Substitutions in a nanobody against a Bacillaceae Hsp90 ATPase activator homologue

A lysine stood out in this site, a charged side chain on a strand among isoleucines, a leucine and several tryptophans. It belonged to the target, an Activator of Hsp90 ATPase homologue 1/2-like C-terminal domain-containing protein from Bacillaceae. The binder was a 115-residue nanobody. All structures, and every rise or fall in binding, came from computation and were never checked by experiment.

Target sequence, possibly a single domain: MMEKQGSLPEIRKTIIVDAPIEKVWEAVSTSDGIAGWWMPSTFEPILGKEFILHAGPYGDSPCKVTELIPYDRVGFDWGKDWHMSFELQQLAGDRTEFALVIPAGIMRE

Starting nanobody: QVQLQESGGGLVQAGGSLRLSCAVSGIIFGYAFMYWYRQAPGKQRELVAIIAPGGLTGYADSAKGRFTISRDNTKNTVYLQMDNLKPEDTAVYYCNALANFRDYWGQGTQVTVSS

Predicted complex (target, then binder):
Amino acid sequence: MMEKQGSLPEIRKTIIVDAPIEKVWEAVSTSDGIAGWWMPSTFEPILGKEFILHAGPYGDSPCKVTELIPYDRVGFDWGKDWHMSFELQQLAGDRTEFALVIPAGIMRE
Amino acid sequence: QVQLQESGGGLVQAGGSLRLSCAVSGIIFGYAFMYWYRQAPGKQRELVAIIAPGGLTGYADSAKGRFTISRDNTKNTVYLQMDNLKPEDTAVYYCNALANFRDYWGQGTQVTVSS
Repeated sequence: MMEKQGSLPEIRKTIIVDAPIEKVWEAVSTSDGIAGWWMPSTFEPILGKEFILHAGPYGDSPCKVTELIPYDRVGFDWGKDWHMSFELQQLAGDRTEFALVIPAGIMRE
Repeated sequence: QVQLQESGGGLVQAGGSLRLSCAVSGIIFGYAFMYWYRQAPGKQRELVAIIAPGGLTGYADSAKGRFTISRDNTKNTVYLQMDNLKPEDTAVYYCNALANFRDYWGQGTQVTVSS
């Protein structure tokens, strides 16, 4: 019986934030917000907009906004091969579920 | 090669404190998301704490108010300060990094809290 080659699973990192969805959305959908918890960028919340993630002395990464649904999700292509999204879900008690998602891929040998 | 090395585990009395460390190499540490997870015998691995590259932190409900995650980017190290420990905190604690679109795990360090 032939075994499958390996594959890269989806990466989904989920946490509950003690803030209403409007605050969390601002944090993931503006350049100042993203800089506060992740890294500096020229992000703009415009579907199809190209932007740069600034990794300091290691260079800049070109990105393109590919998903934008207010209060629900924002996603972008990172370079040629990678995709990342931030997904939000309103919870009771002015809390928000936040997920960082990298889709599954195929790994060989 | 990416390496994550946990330290600081051990045996402690209930109500006591421990500080875990995780030294990281092989990634651009300042741009990595860092996590602590734990796994008790017979249970699923669960998230304890997250610290984002910019320093924003998050905690599981079981850890809030007792545990503090922090990072020192000059030492490429993430920490978990655990205070007011309870027997229910007994587990193997794992350092985890999300970097370069890959999930990297340490070997784990045992924390045992006796009553």

Numbering ran sequentially along each chain, without an antibody scheme. In the starting model, the nanobody's CDR1 and CDR2 loops covered the target's helical W37 and W38. CDR3 lay against a hydrophobic patch formed by target W78, W82, M84, L100 and I102, while binder Y35, N96 and D103 gathered around the lysine, target K13. Each mutant was compared with its parent, the best design up to that point.

Mutant 1. L56->R in CDR2 and L98->F in CDR3 made predicted binding much weaker. In the parent, binder L56 rested on target W37, and binder L98 sat among target I11, L100 and I102. The mutant could not be placed reliably on the target. Either the new charge or the bulkier ring may have spoiled a hydrophobic fit. The starting design remained the parent.

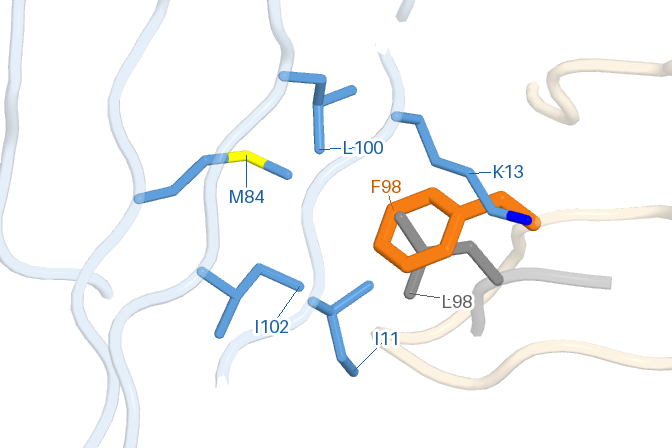
Binder L98->F near target I11, L100 and I102, with the old side chain gray, the new one orange and target residues blue. Only one of the repeated predictions is pictured each time, with dashes for its possible hydrogen bonds; the text counts only contacts that most of the models share.

Mutant 2. Y35->F in CDR1 was predicted to be neutral. Both rings lay against target K13, which suggested that the tyrosine hydroxyl added little and that the contact relied on nonpolar surface. The substitution was not kept.

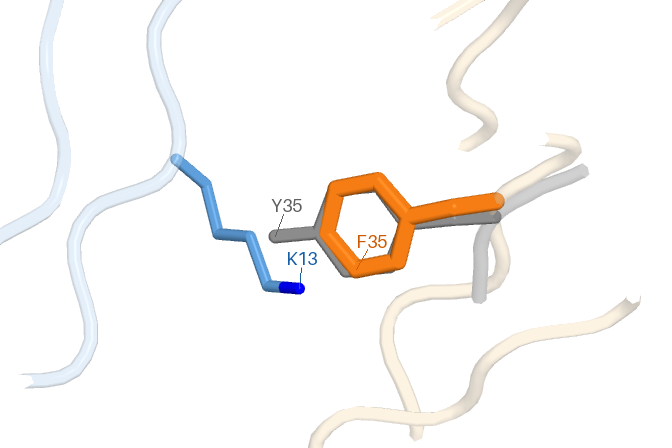
Binder Y35->F beside target K13.

Mutant 3. With Y35->M in CDR1 and G54->K in CDR2, predicted affinity was higher. Methionine preserved the packing against target K13. Binder G54 had only grazed target W37, whereas the lysine lay across target G36 and W37, hydrogen-bonded to the backbone of target A35, and formed a backbone-to-backbone hydrogen bond with W37. This fuller engagement of the helix was a plausible source of the gain, although neither substitution was tested alone. Both were carried forward.

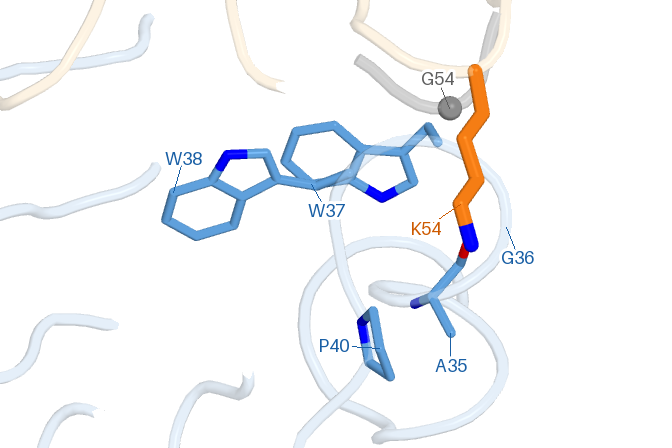
Binder G54->K with target A35, G36, W37 and W38.

Mutant 4. F33->M in CDR1, together with I50->L, A52->R and L56->V in CDR2, was strongly disfavored by the calculation. Binder F33, A52 and L56 had all touched target W37, and binder I50 had leaned on target I15. No dependable complex emerged. An arginine may have been too large for the alanine's place beside the tryptophan, but the other substitutions could have contributed. The parent was retained.

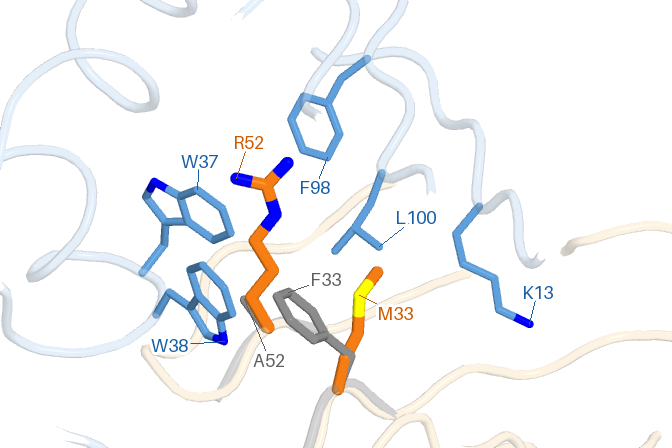
Binder F33->M and A52->R, laid onto the parent's pose, near target W37, W38 and L100.

Mutant 5. The predicted effect of G58->I in CDR2 was positive. The glycine had scarcely reached target I15 and I16, while isoleucine packed against I15. A branched hydrocarbon probably covered nonpolar strand surface that glycine, having no side chain, left open. The gain came even though binder L98 lost contact with target I102, and this mutant became the parent.

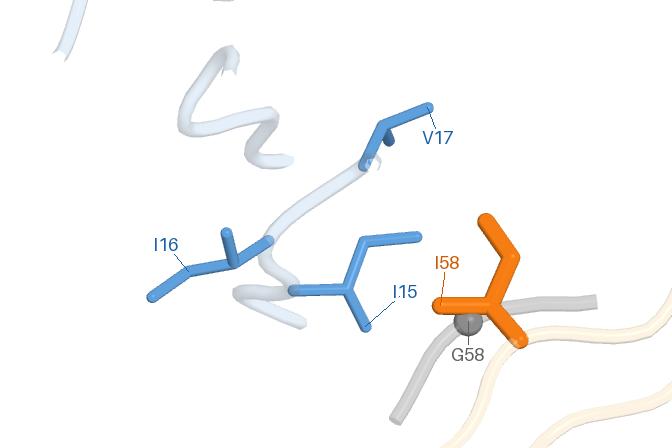
Binder G58->I beside target I15, I16 and V17.

Mutant 6. M35->Q in CDR1 lowered predicted affinity sharply. Glutamine still lay against target K13, as methionine had, and even added a hydrogen bond to it, so the contacts alone did not explain the loss. One possibility was that stripping water from the polar amide cost more than the bond returned. Methionine stayed.

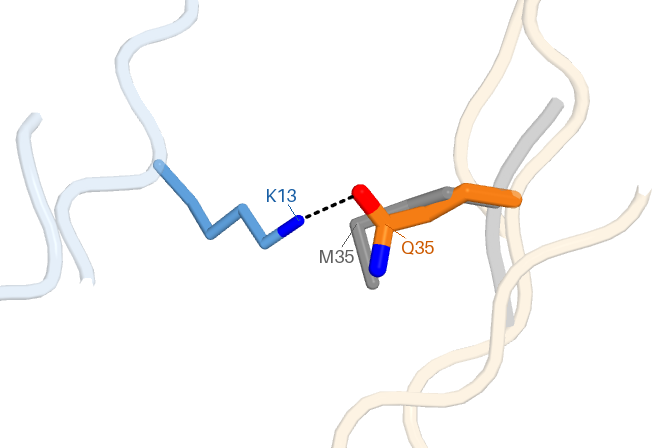
Binder M35->Q beside target K13.

Mutant 7. The CDR3 pair F101->L and D103->W was predicted to be highly deleterious. Binder F101 had nestled among target W78, W82, M84 and I102, while binder D103 had touched target I11 and formed a salt bridge with target K13. The mutant's binding geometry was uncertain. Tryptophan could not supply the aspartate's charge, a plausible cause that could not be separated from the change to leucine. Neither was adopted.

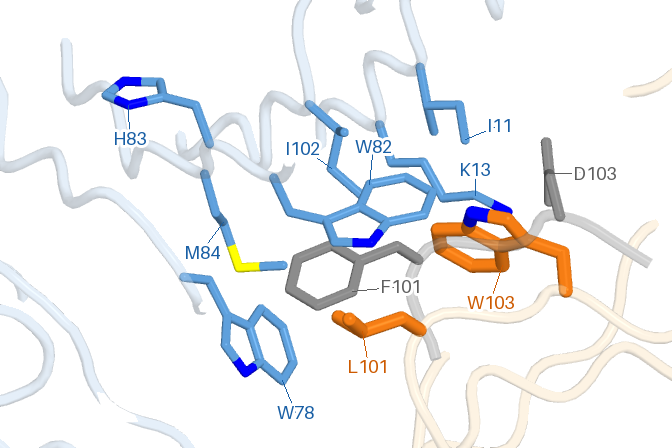
Binder F101->L and D103->W with target I11, K13, W78 and W82.

Mutant 8. F33->G in CDR1 and D103->A in CDR3 had a large negative predicted effect. These truncations removed the ring that had rested on target W37 and W38 and the carboxylate that had paired with target K13. No reliable arrangement of the complex was found, perhaps because both packing and charge pairing were lost. The parent was unchanged.

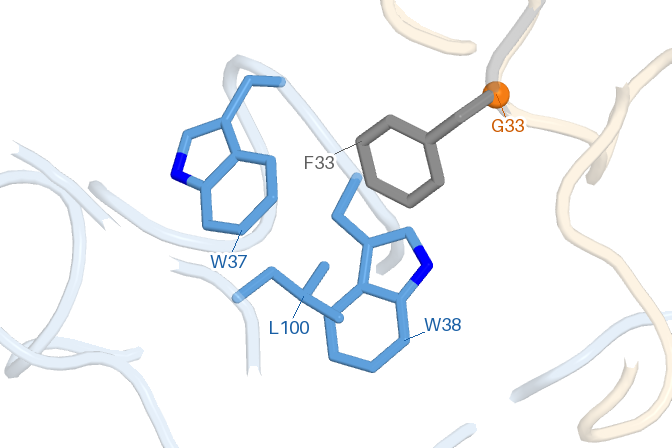
Binder F33->G, superimposed on the parent's pose, near target W37, W38 and L100.

Mutant 9. After N96->Y in CDR3, predicted binding was far weaker. Tyrosine hydrogen-bonded to target K13, as asparagine had, and also packed against it, while binder Y31 gained contact with target Y58. However, binder M35 lost its packing on K13 and binder D103 lost its salt bridge. The large ring appeared to displace the lysine's other partners, and asparagine was kept.

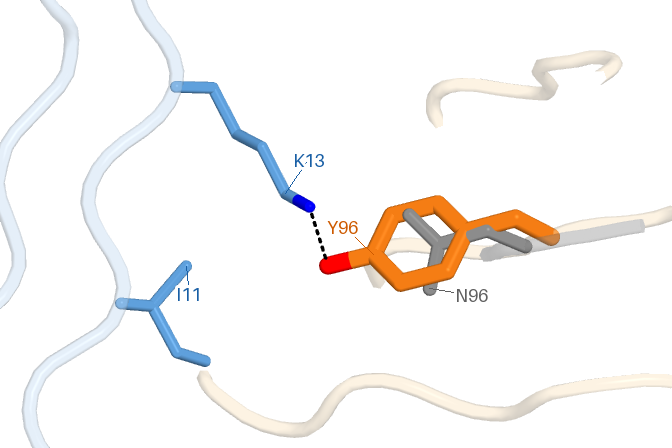
Binder N96->Y near target I11 and K13.

Mutant 10. Y31->F, K54->Y, R102->A and D103->L, spread across all three CDRs, gave much lower predicted affinity. In the parent, binder Y31 met the target's A55 to P57 loop, binder K54 the helix around W37, binder R102 target W82, and binder D103 target I11 and K13. Without a trustworthy model of the mutant, the cause stayed open, though the salt-bridging aspartate had again been removed. The set was discarded.

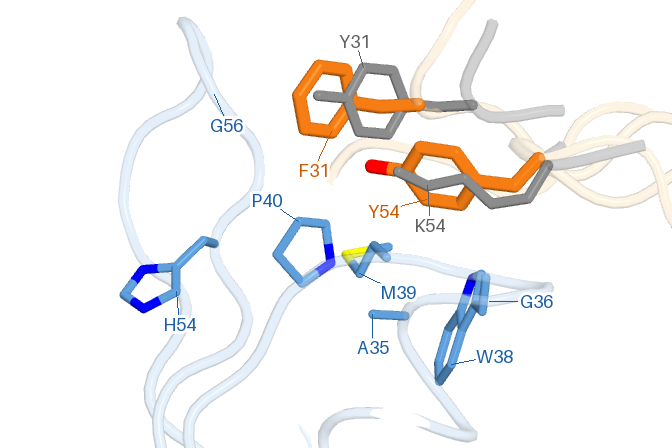
Binder K54->Y and Y31->F with target A35, G36, W38 and G56.

Mutant 11. Y31->S in CDR1 combined with F101->Y in CDR3 was heavily disfavored by the calculation. Serine made no lasting contact where tyrosine had covered target A55, G56 and P57. Binder Y101 stayed against target W78 and W82 and hydrogen-bonded to W78, but lacked phenylalanine's contacts with target M84 and I102. Lost packing at either position may have outweighed the new bond. The parent stood.

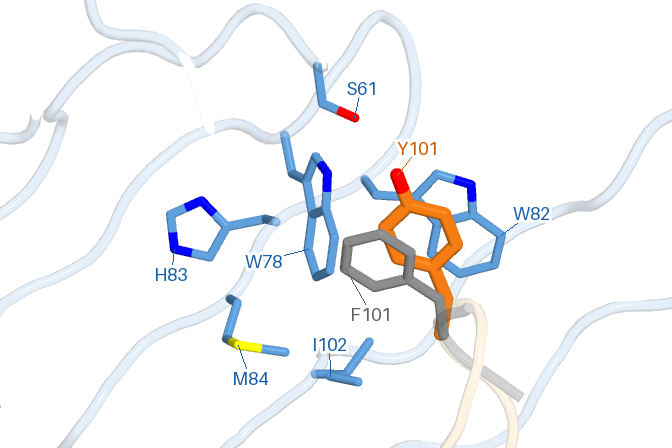
Binder F101->Y among target W78, W82, M84 and I102.

Mutant 12. F33->M in CDR1 and R102->F in CDR3 were together predicted to be beneficial. Methionine kept the contact with target W37 but gave up W38. Phenylalanine lay on target W82 as arginine had, and binder I58 now also reached target V17. An uncharged ring may have suited the tryptophan's nonpolar surroundings better, though the credit could not be divided. Both entered the parent, showing that M33 was acceptable in different company from that of mutant 4.

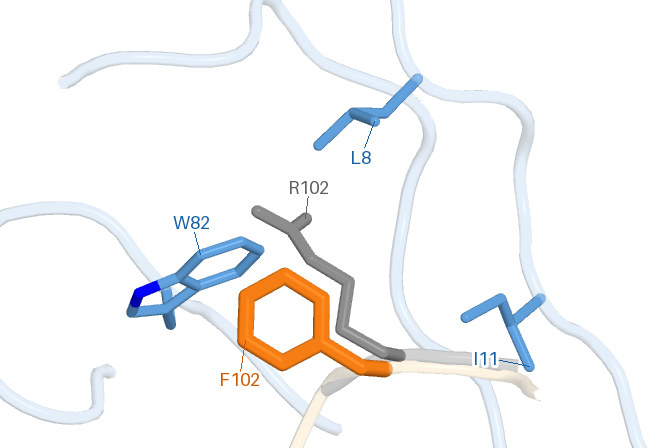
Binder R102->F near target L8, I11 and W82.

Mutant 13. I28->V in CDR1 left predicted affinity about the same. Valine reproduced isoleucine's packing on target P57 and Y58 and its backbone hydrogen bond to Y58, so the extra carbon seemed dispensable. The parent kept isoleucine.

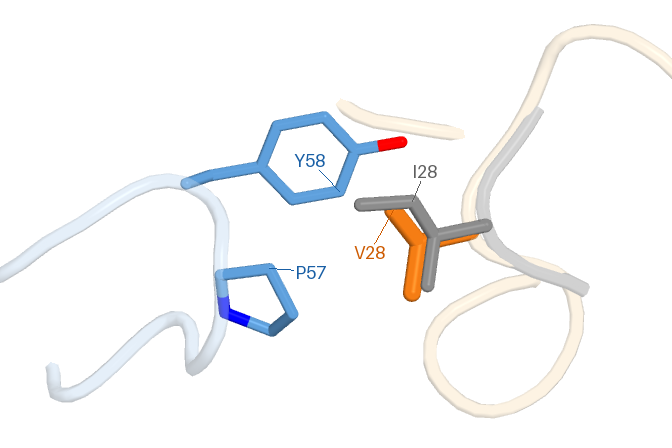
Binder I28->V beside target P57 and Y58.

Mutant 14. The reversions M35->Y and K54->G, joined by L98->F and N100->G in CDR3, greatly weakened predicted binding. Binder Y35 still met target K13, and binder F98 added target M84 to the leucine's contacts. The glycines, however, gave up binder K54's hold on target G36 and W37 and binder N100's on target Y58, and binder I58 slipped off target V17. Lost helix contact or crowding by the phenylalanine could have been responsible. Nothing was carried forward.

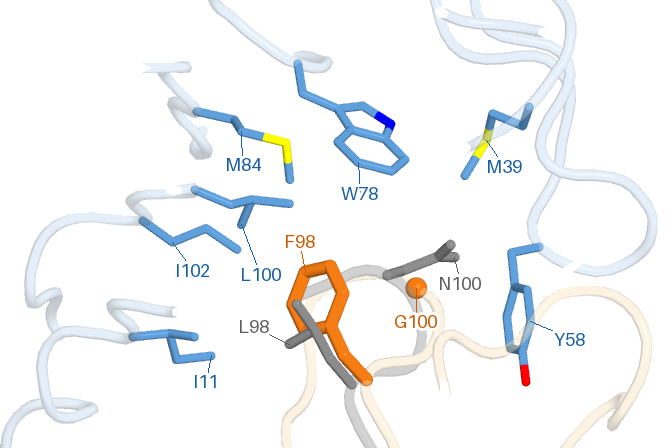
Binder L98->F and N100->G with target I11, Y58, M84, L100 and I102.

Mutant 15. For I28->F in CDR1, P53->E and I58->D in CDR2, and L98->R in CDR3, the predicted effect was strongly negative. Binder I28 had touched target P57 and Y58. The other substitutions put charges where the parent had met target W38, the I15 and V17 strand surface, and the I11, L100 and I102 cluster. No convincing pose resulted, plausibly because burying charge against nonpolar side chains is costly. The parent was retained.

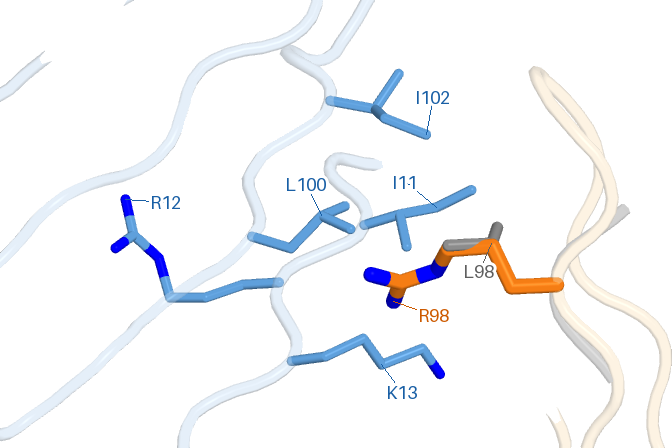
Binder L98->R, overlaid on the parent's pose, near target I11, K13, L100 and I102.

Mutant 16. G30->S in CDR1 made no appreciable difference to predicted binding. Neither residue held a consistent contact with the target, so the added hydroxyl presumably had nothing to engage. Glycine remained.

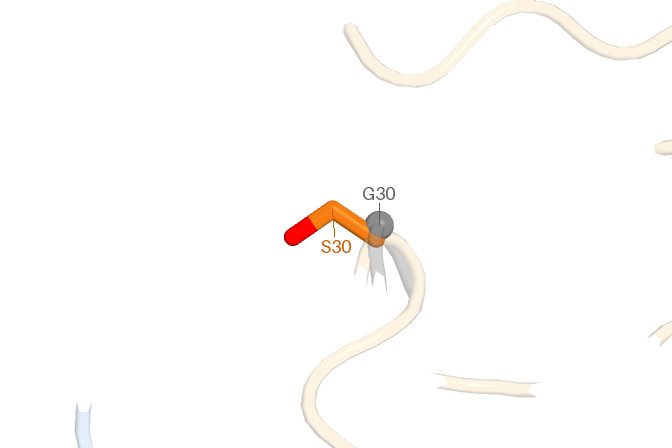
Binder G30->S, with no target residue close enough to be drawn.

Mutant 17. Reverting I58->G in CDR2 and F102->R in CDR3 was predicted to be severely deleterious. Glycine only skimmed target I15, where isoleucine had covered I15 and V17. Arginine left target W82 and merely brushed target L8, I11 and M107. Elsewhere, binder M33 lost target W37, binder L47 lost target I15, and binder D61 lost its salt bridge with target R95. The hydrophobic pair may therefore have helped seat the whole nanobody, and it stayed in the parent.

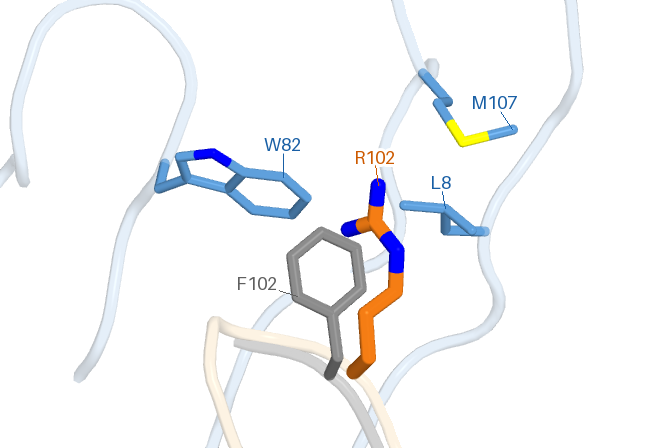
Binder F102->R near target L8, W82 and M107.

Mutant 18. I28->L in CDR1, I50->V in CDR2, and N100->G with F101->V in CDR3 were jointly favored by the calculation. Binder L28 kept its packing on target Y58 but lost P57 and the backbone hydrogen bond. Binder V50 still met target I15, and binder V101 retained target W78, W82 and I102 but not M84. Binder G100 left target Y58 and just grazed the W78 patch. Also gone were binder Y37's hydrogen bond to target K13, binder I58's contact with target V17 and binder L98's with target I11. These mostly thinner contacts did not explain the gain, though a less bulky, more flexible CDR3 may have settled with less strain. All four were kept.

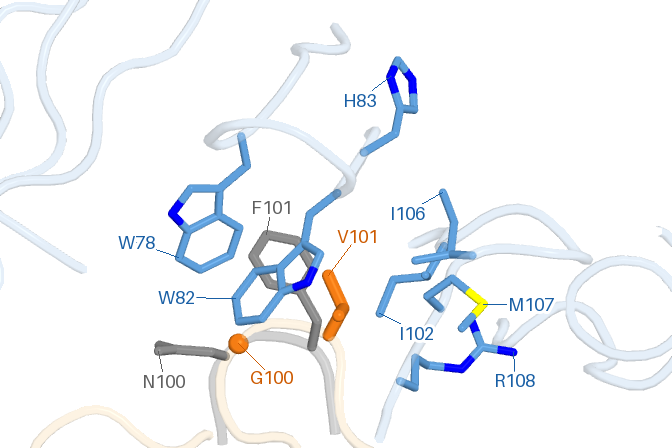
Binder F101->V and N100->G with target W78, W82, I102 and R108.

Mutant 18 was the best design overall, with a confidently modelled interface and far stronger predicted binding than the starting nanobody. It carried I28->L, F33->M, Y35->M, I50->V, G54->K, G58->I, N100->G, F101->V and R102->F.

Final nanobody: QVQLQESGGGLVQAGGSLRLSCAVSGILFGYAMMMWYRQAPGKQRELVAVIAPKGLTIYADSAKGRFTISRDNTKNTVYLQMDNLKPEDTAVYYCNALAGVFDYWGQGTQVTVSS

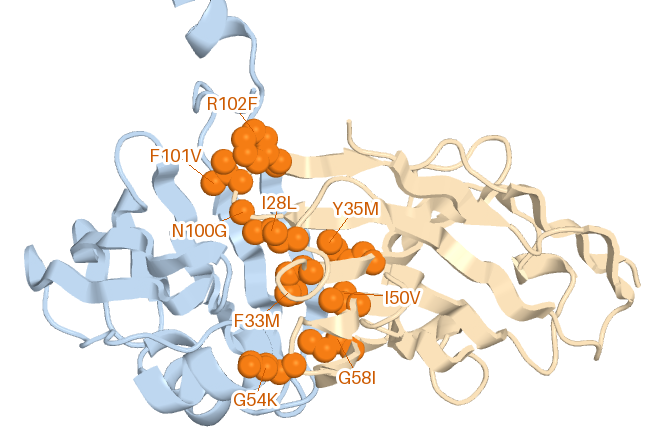
The whole final complex, with the target pale blue, the binder pale orange and side chains that differ from the start as orange spheres.

Taken together, the predictions favored a largely hydrophobic binding face with well-placed polar partners for target K13. That lysine was served by a salt bridge from binder D103, a hydrogen bond from the compact binder N96, and a mostly nonpolar side chain at binder position 35. Every mutant lacking D103 was strongly disfavored, although each carried other substitutions. In the framework, binder D61 and K64 added salt bridges to target R95 and D18.

Among the nonpolar contacts, the clearest predicted preference was for isoleucine over glycine at binder position 58, where it joined binder L47 and V50 on target I15. Other preferences rested on combined substitutions. The favored design covered the target's W37 and W38 helix with binder M33, A52, P53, L56 and the long K54, and met the hydrophobic patch with aliphatic binder L98 and V101 and aromatic F102. Binder L28 and Y31 lay on the target's Y58 loop, and binder positions 28 and 30 tolerated small changes.

The calculations argued against glutamine at binder position 35 and tyrosine at 96. Less directly, they disfavored extra bulk at binder positions 52 and 98, severe truncation at 31 and 33, and charges facing the nonpolar strand surfaces. A new hydrogen bond was no guarantee of higher predicted affinity, and the favored designs covered hydrophobic surface while keeping the salt bridge to target K13 intact.